Interviewer: The target is a coil containing protein from unclassified Caudoviricetes: MCNPMAIQAAVMIAGAAYSADQQQKQGKYQRGVAEYNAQVAENEAEEVRAKGVEEENLQRRRTAELLSKQRAQLGAANVDLGSGSALQLQEDTIALGEADALRIRSNTDAQYESLQSQSYLTKNQGENAEQAGKGAAFGTLLQGAGSAMGTGVADKWFTPTSSASVLAGSPSPISAGGVVGDPLVGVA

The starting design is an 87-residue minibinder: HSMPELIREIRRLIREIAKENPEIGEAFRRFFEVFMKFLEEAIEDYRALPSHSEHAVREFRRQMEEFMEAARILIGVQRMALAELQS

Backbone model:
Amino acid sequence: MCNPMAIQAAVMIAGAAYSADQQQKQGKYQRGVAEYNAQVAENEAEEVRAKGVEEENLQRRRTAELLSKQRAQLGAANVDLGSGSALQLQEDTIALGEADALRIRSNTDAQYESLQSQSYLTKNQGENAEQAGKGAAFGTLLQGAGSAMGTGVADKWFTPTSSASVLAGSPSPISAGGVVGDPLVGVA
Amino acid sequence: HSMPELIREIRRLIREIAKENPEIGEAFRRFFEVFMKFLEEAIEDYRALPSHSEHAVREFRRQMEEFMEAARILIGVQRMALAELQS
Repeated sequence: MCNPMAIQAAVMIAGAAYSADQQQKQGKYQRGVAEYNAQVAENEAEEVRAKGVEEENLQRRRTAELLSKQRAQLGAANVDLGSGSALQLQEDTIALGEADALRIRSNTDAQYESLQSQSYLTKNQGENAEQAGKGAAFGTLLQGAGSAMGTGVADKWFTPTSSASVLAGSPSPISAGGVVGDPLVGVA
Repeated sequence: HSMPELIREIRRLIREIAKENPEIGEAFRRFFEVFMKFLEEAIEDYRALPSHSEHAVREFRRQMEEFMEAARILIGVQRMALAELQS
């Protein structure tokens, strides 16, 4: 009972340290979940691509089989395969088969791009959650110290708007230029 | 004062507080461990950047100033607590 300020300060800083550590851990956990979910979406995208290639190939085989049957039937009827309406029939069969194959490819590409976009967005959401967790944890830590001193100044100093972007680093590599030397001298 | 000087003073004050009250000293020690963890991560994140643009350097300096100011605040809290414990 003789040390009410020291006890109160200890309680406040211990609570702040615990809360800050938990906030950072939660952000890292959310990034880990997002990375796993993004990997699942990428695996699904590759499965869709592989399946689409297979379906496209099967369609082209069906067209080749139909064309072979047309040629056999025309030949059995003594129709010249290079003549007017026989040639038109064969050309129409090829054109329709290719239109169907391109439709399969177009649908596959759309699904693949959707899953790739989902994977990318999920990764970005996880990185944002980790950075939000770091920013919140840093603010909690330092506001706890400021509150232990009984001042409101910590709110002003511990709002890490710009710091969060530098802490995150750029998720887009914009330039390749390096900075010469270690910018940190004397940091323990 | 430099960050290493501030860190040494924080450690010294933790030891002095722990002599008077081990539980209060432990609370400051735990807080300091989390502070150092965040400081080290900030430095590692900066070093891991693919390049150090002028904007990135300025933001890192500003962030380091925030850590230094927080260290000064922590020292103030420690001195207040130690003075009360010794009275």

How does it sit?

Designer: Its second and third helices lie against a largely helical surface. Binder Phe31, Val34 and Phe38 cover a hydrophobic patch around target Ile13, Ala17, Phe138 and Leu141, with salt bridges along one edge. These structures and the binding effects, however believable, are computed and have not been measured.

Interviewer: What does changing binder Gly76 to Phe do?

Designer: It is predicted to be harmless, with no gain. On the third helix, the ring rests against target Met149, which glycine only grazes, and the binder shifts. The start remains the parent, the design that substitutions are made on.

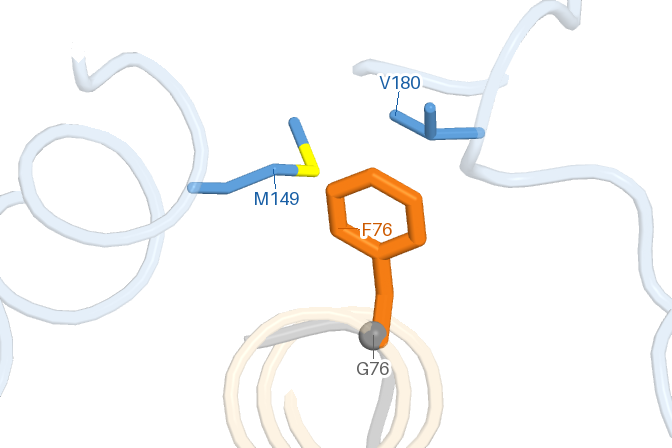
Gly76 to Phe, with the old residue gray, the new one orange, and target Met149 and Val180 blue. In every panel, a dashed line is a polar contact in that particular model; only those that persist from model to model count as bonds in the text.

Interviewer: And Tyr46 to Trp with Ser53 to Leu?

Designer: The pair is predicted to weaken binding greatly. Neither original residue, on the second helix and in a loop respectively, holds a lasting target contact, so the contacts don't explain why this mutant cannot be placed reliably.

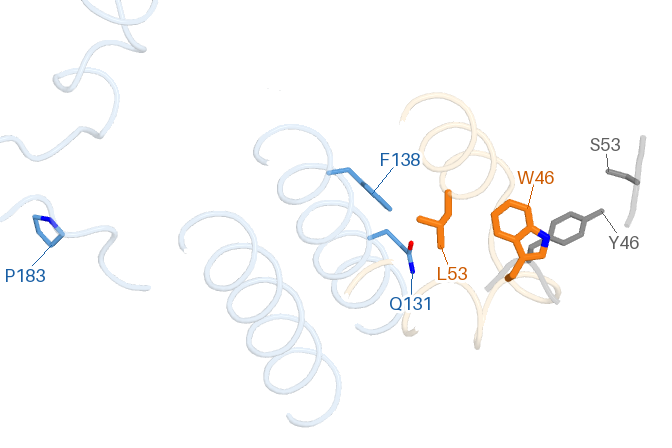
Tyr46 to Trp and Ser53 to Leu, with target Gln131, Phe138 and Pro183.

Interviewer: What about Ile43 to Tyr?

Designer: The modelled interface improves, and this mutant becomes the parent. Isoleucine on the second helix touches target Leu184, whereas tyrosine has no consistent partner. The binder repositions, but no direct contact accounts for the gain.

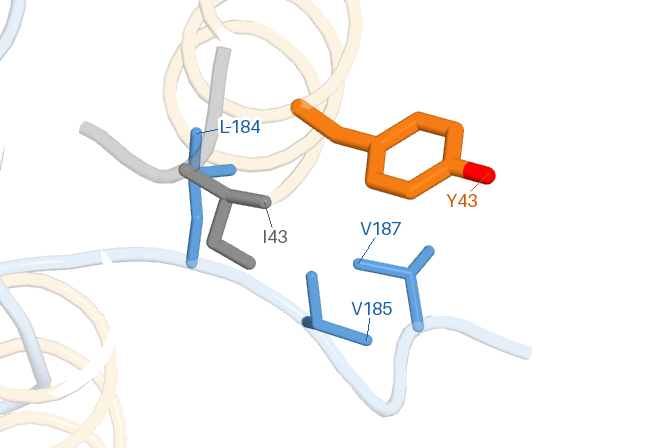
Ile43 to Tyr, with target Leu184, Val185 and Val187.

Interviewer: How does Arg62 to Lys fare?

Designer: Predicted binding is about the same, so the parent stays. The pose moves, but this third-helix position keeps its positive charge, and neither side chain steadily engages the target.

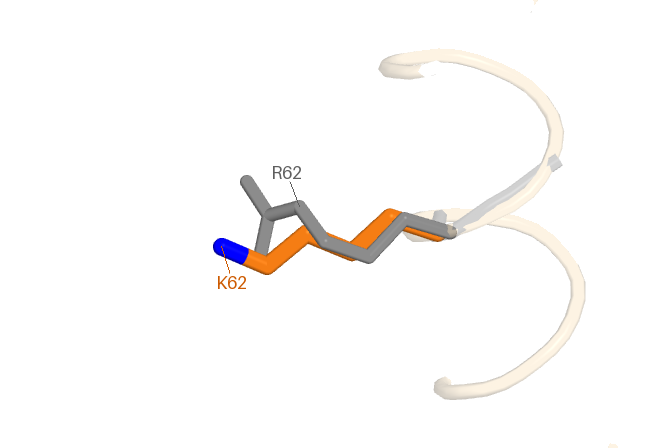
Arg62 to Lys, with no target residue near enough to draw.

Interviewer: Val77 to Ala?

Designer: That is predicted to diminish binding sharply. Valine on the third helix nestles against target Ala148 and Met149, and the mutant has no dependable placement. Alanine is probably too short to fill that space.

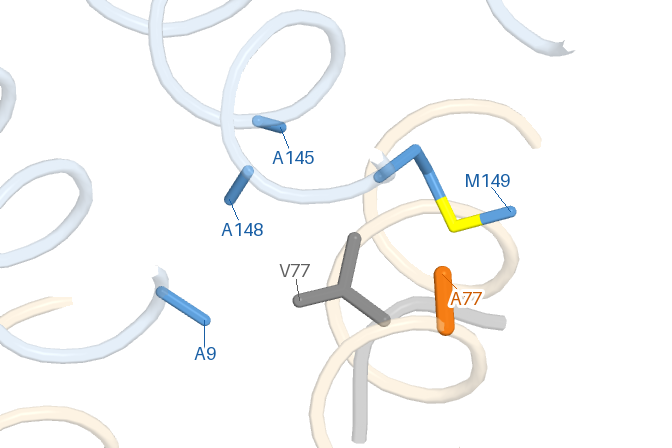
Val77 to Ala, with target Ala148 and Met149.

Interviewer: What happens with Glu66 to His and Ala81 to Gly?

Designer: The modelled interface deteriorates badly, leaving the pose uncertain. In the parent's third helix, Glu66 lies against target Phe138 and Ala81 against target Ala6. Glycine may cost packing and helix stability, but either substitution could be responsible.

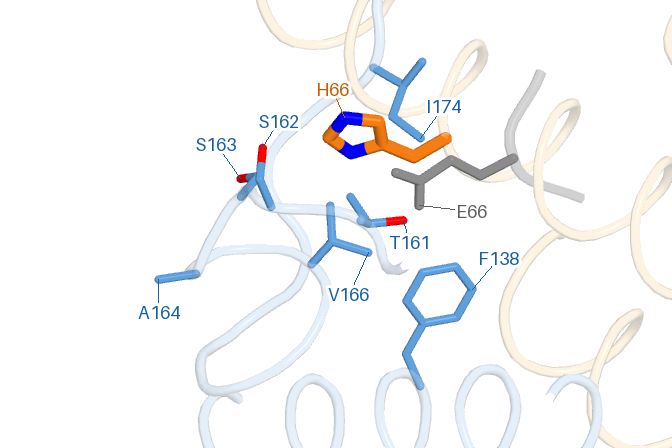
Glu66 to His, with target Phe138 and Val166.

Interviewer: And Gln63 to Arg with Ala70 to Gly?

Designer: Together they leave predicted binding roughly level and are not kept. Both are on the third helix. Arginine brushes target Ser175, where glutamine has no regular partner, while glycine trades alanine's packing against target Leu142 for glancing contact with Leu142 and Trp157.

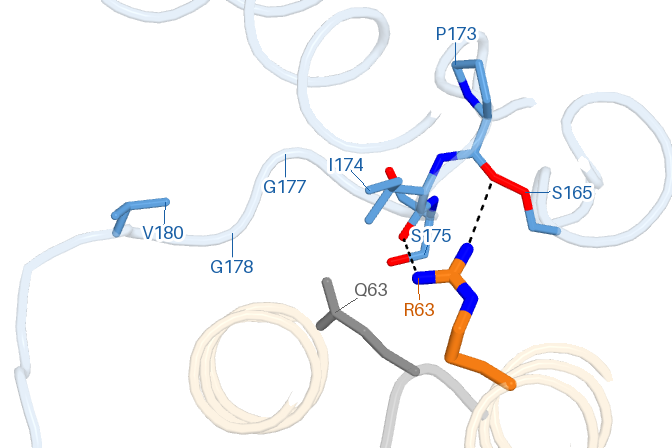
Gln63 to Arg, with target Ile174 and Ser175.

Interviewer: What of Glu41 to Thr with Gln63 to Tyr?

Designer: This mutant is predicted to be very harmful to binding and has no trustworthy pose. Glu41, on the second helix, hydrogen-bonds to target Gln24 and forms a salt bridge with target Lys28. Short, neutral threonine probably cannot replace it, though the tyrosine may also contribute.

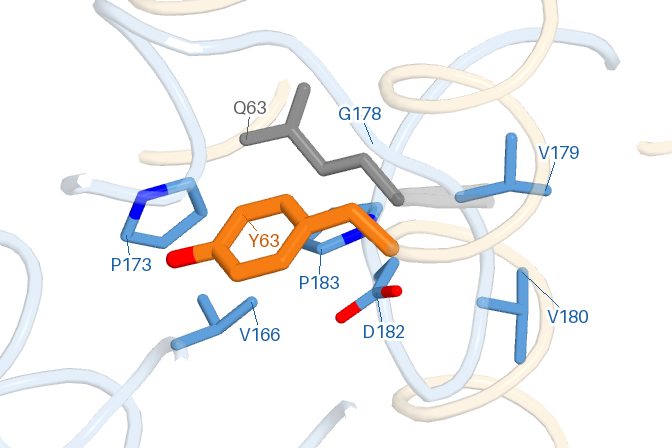
Gln63 to Tyr, with target Val166, Pro173 and Val179.

Interviewer: Phe28 to Leu with Gln63 to Phe?

Designer: These are predicted to weaken binding severely, with no clear docking position. Phe28 on the second helix leans on target Ile13, which leucine may cover less well. An aromatic ring at binder position 63 could also be the trouble, and the two effects cannot be separated.

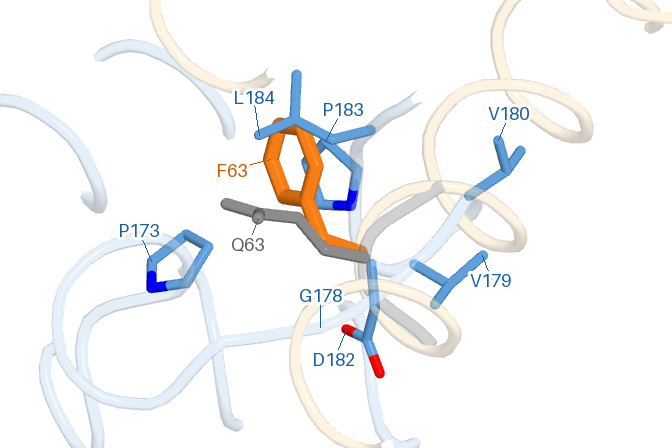
Gln63 to Phe, with target Pro173, Val179 and Leu184.

Interviewer: What does Phe31 to Ala do?

Designer: The modelled interface deteriorates. The ring spans target Ile13, Ala17, Leu141 and Ala145, while alanine reaches only Ile13. As the binder moves, its Val34 loses target Leu141 and its Phe38 loses target Phe138, suggesting that the ring also helps seat its neighbours.

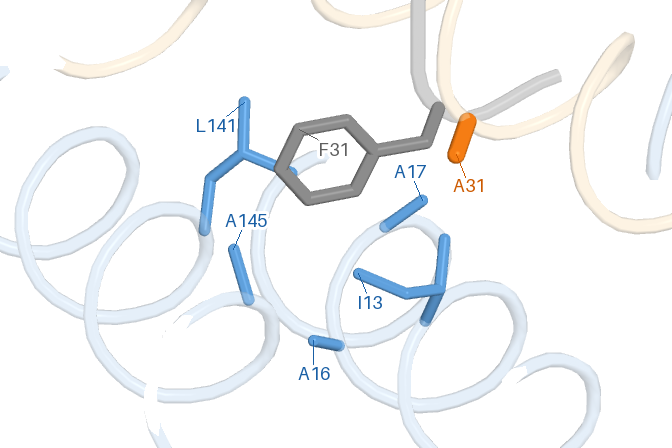
Phe31 to Ala, with target Ile13, Ala17, Leu141 and Ala145.

Interviewer: And Asp45 to Ile?

Designer: It is predicted to diminish binding greatly, and no convincing pose emerges. Aspartate on the second helix forms a salt bridge with target Lys134. Isoleucine cannot pair with that charge, which likely explains the loss.

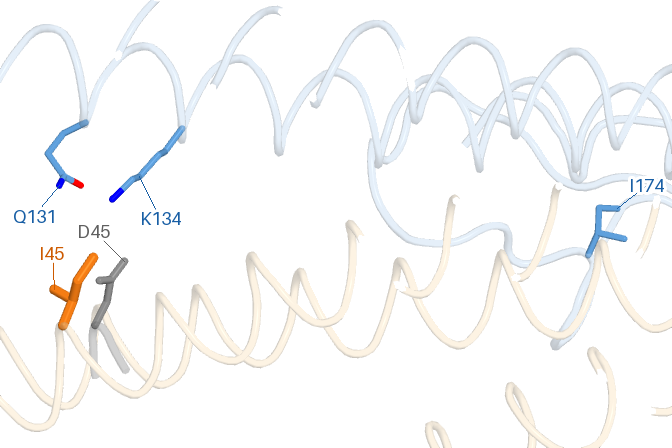
Asp45 to Ile, with target Gln131 and Lys134.

Interviewer: How about Glu59 to Asn?

Designer: It is predicted to be harmless, and the parent stands. Neither residue at this third-helix position keeps hold of the target, so the charge seems dispensable.

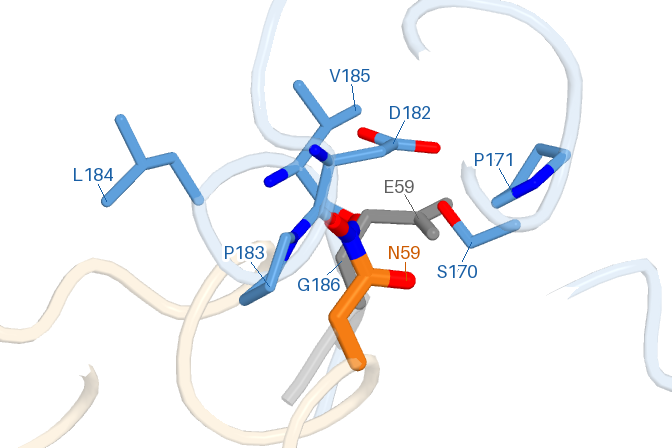
Glu59 to Asn, with target Ser170, Pro171 and Asp182.

Interviewer: Pro4 to Ala?

Designer: Predicted binding hardly changes, so proline stays. This first-helix residue touches target Gly186 in the starting design, but has no stable contact in the present parent, and alanine adds none.

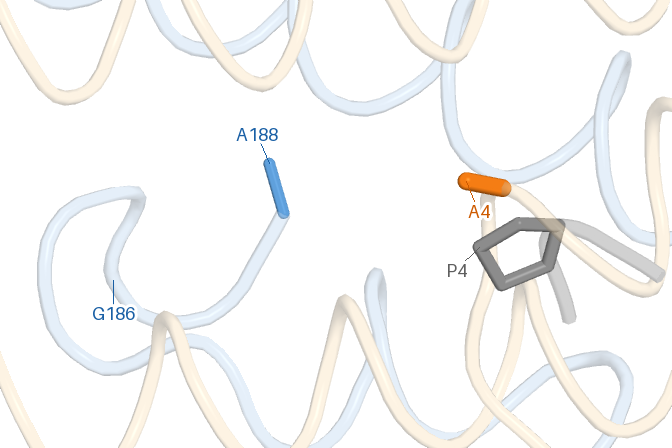
Pro4 to Ala, with target Gly186 and Ala188.

Interviewer: What about Glu84 to Tyr?

Designer: The modelled interface deteriorates drastically, and the binder's placement becomes unreliable. Near the end of the third helix, glutamate fits against target Asn3 and Met5 and hydrogen-bonds to the backbone of Met5 and Ala6. Its carboxylate plausibly caps the start of that target helix, a job tyrosine suits poorly.

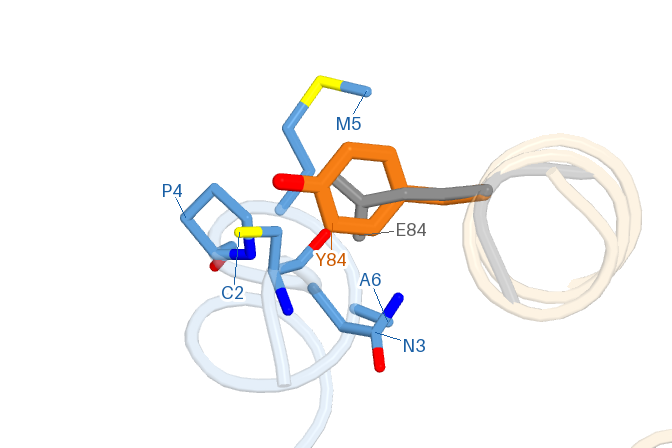
Glu84 to Tyr, with target Asn3, Met5 and Ala6.

Interviewer: And Lys37 to Arg with Ala81 to Val?

Designer: The pair is predicted to strengthen binding, and both join the parent. On the second helix, arginine keeps lysine's salt bridge to target Asp21 and hydrogen bond to target Gln24. Valine, like alanine, meets target Ala6. The larger side chains may fit the same partners better, but neither can be credited alone.

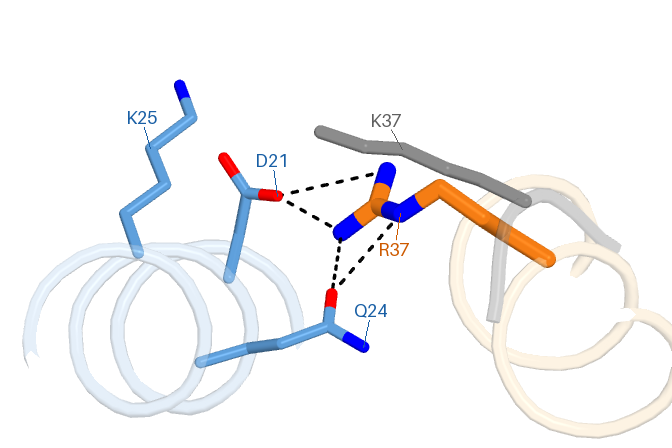
Lys37 to Arg, with target Asp21 and Gln24.

Interviewer: How does Leu85 to Phe fare?

Designer: The modelled interface is no better or worse, so leucine remains. Both side chains sit against target Asn3 and Ala6 from the third helix's end, and the ring apparently adds little.

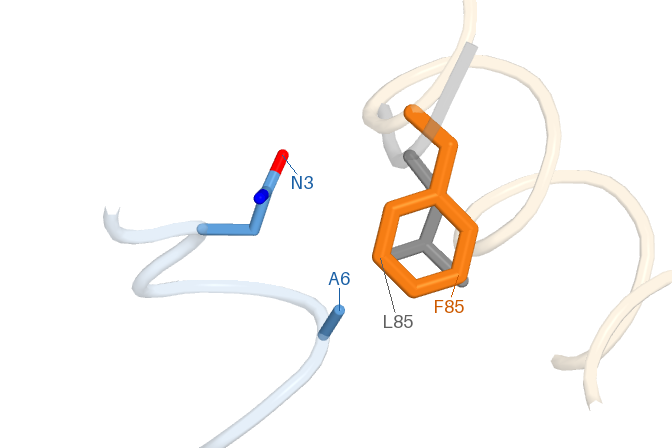
Leu85 to Phe, with target Asn3 and Ala6.

Interviewer: Glu59 to Gln?

Designer: This is predicted to be neutral and is not carried forward. A faint touch on target Val166 disappears. In the shifted pose, binder Met80 reaches target Trp157 and binder Glu84 gains a backbone hydrogen bond to target Asn3, without net benefit.

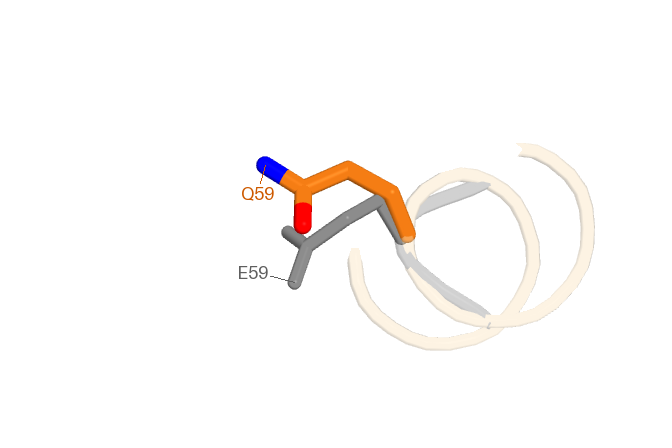
Glu59 to Gln, with no target residue near enough to draw.

Interviewer: What does Phe38 to Leu do?

Designer: It is predicted to boost binding and is kept. Leucine retains target Gln24, Ala137 and Phe138, gives up Ala20 and Leu141, and picks up Lys134. Binder Ala27 now reaches target Ala14, and binder Val34 reaches target Ala20 and Asp21. The smaller side chain may let the second helix settle more snugly.

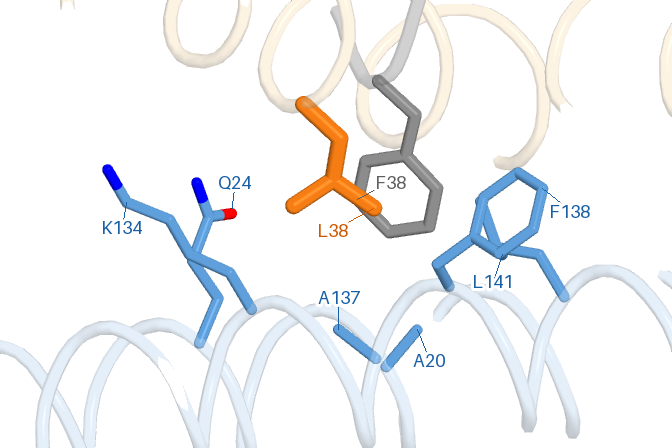
Phe38 to Leu, with target Gln24, Lys134, Ala137 and Phe138.

Interviewer: Which design ranks highest overall?

Designer: The one combining Lys37 to Arg, Phe38 to Leu, Ile43 to Tyr and Ala81 to Val, which is predicted to bind far better than the start: HSMPELIREIRRLIREIAKENPEIGEAFRRFFEVFMRLLEEAYEDYRALPSHSEHAVREFRRQMEEFMEAARILIGVQRMVLAELQS

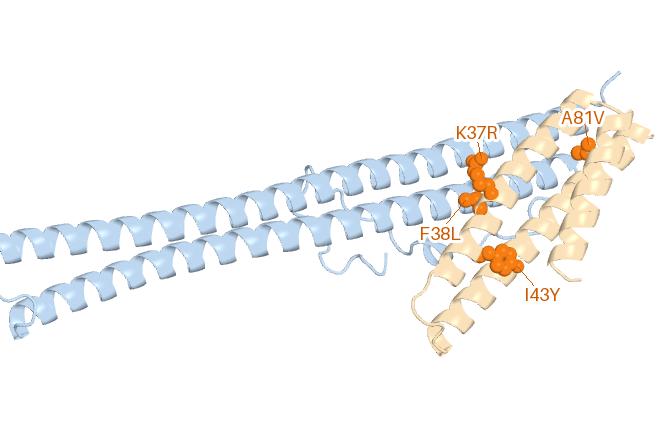
The final complex, with the target pale blue, the binder pale orange and the side chains that differ from the start as orange spheres.

Interviewer: So what does this target want from a binder?

Designer: The predictions favor a hydrophobic face with carefully sized side chains. On the binder, that means a large ring at 31 over target Ile13 and Leu141, valine at 77 against target Ala148 and Met149, and leucine in preference to phenylalanine at 38. They also favor tyrosine at 43, for unclear reasons, and Arg37 together with Val81.

Around that face they favor matched polar groups: binder Arg37 with target Asp21, binder Glu41 with target Gln24 and Lys28, binder Asp45 with target Lys134, and binder Glu84 with the target backbone at Ala6. They argue against shrinking 31 or 77 to alanine, or replacing the acids at 45 and 84 with bulky, uncharged residues. Aromatics at 63, glycine at 81 and threonine at 41 deserve caution too, though that evidence comes only from paired substitutions.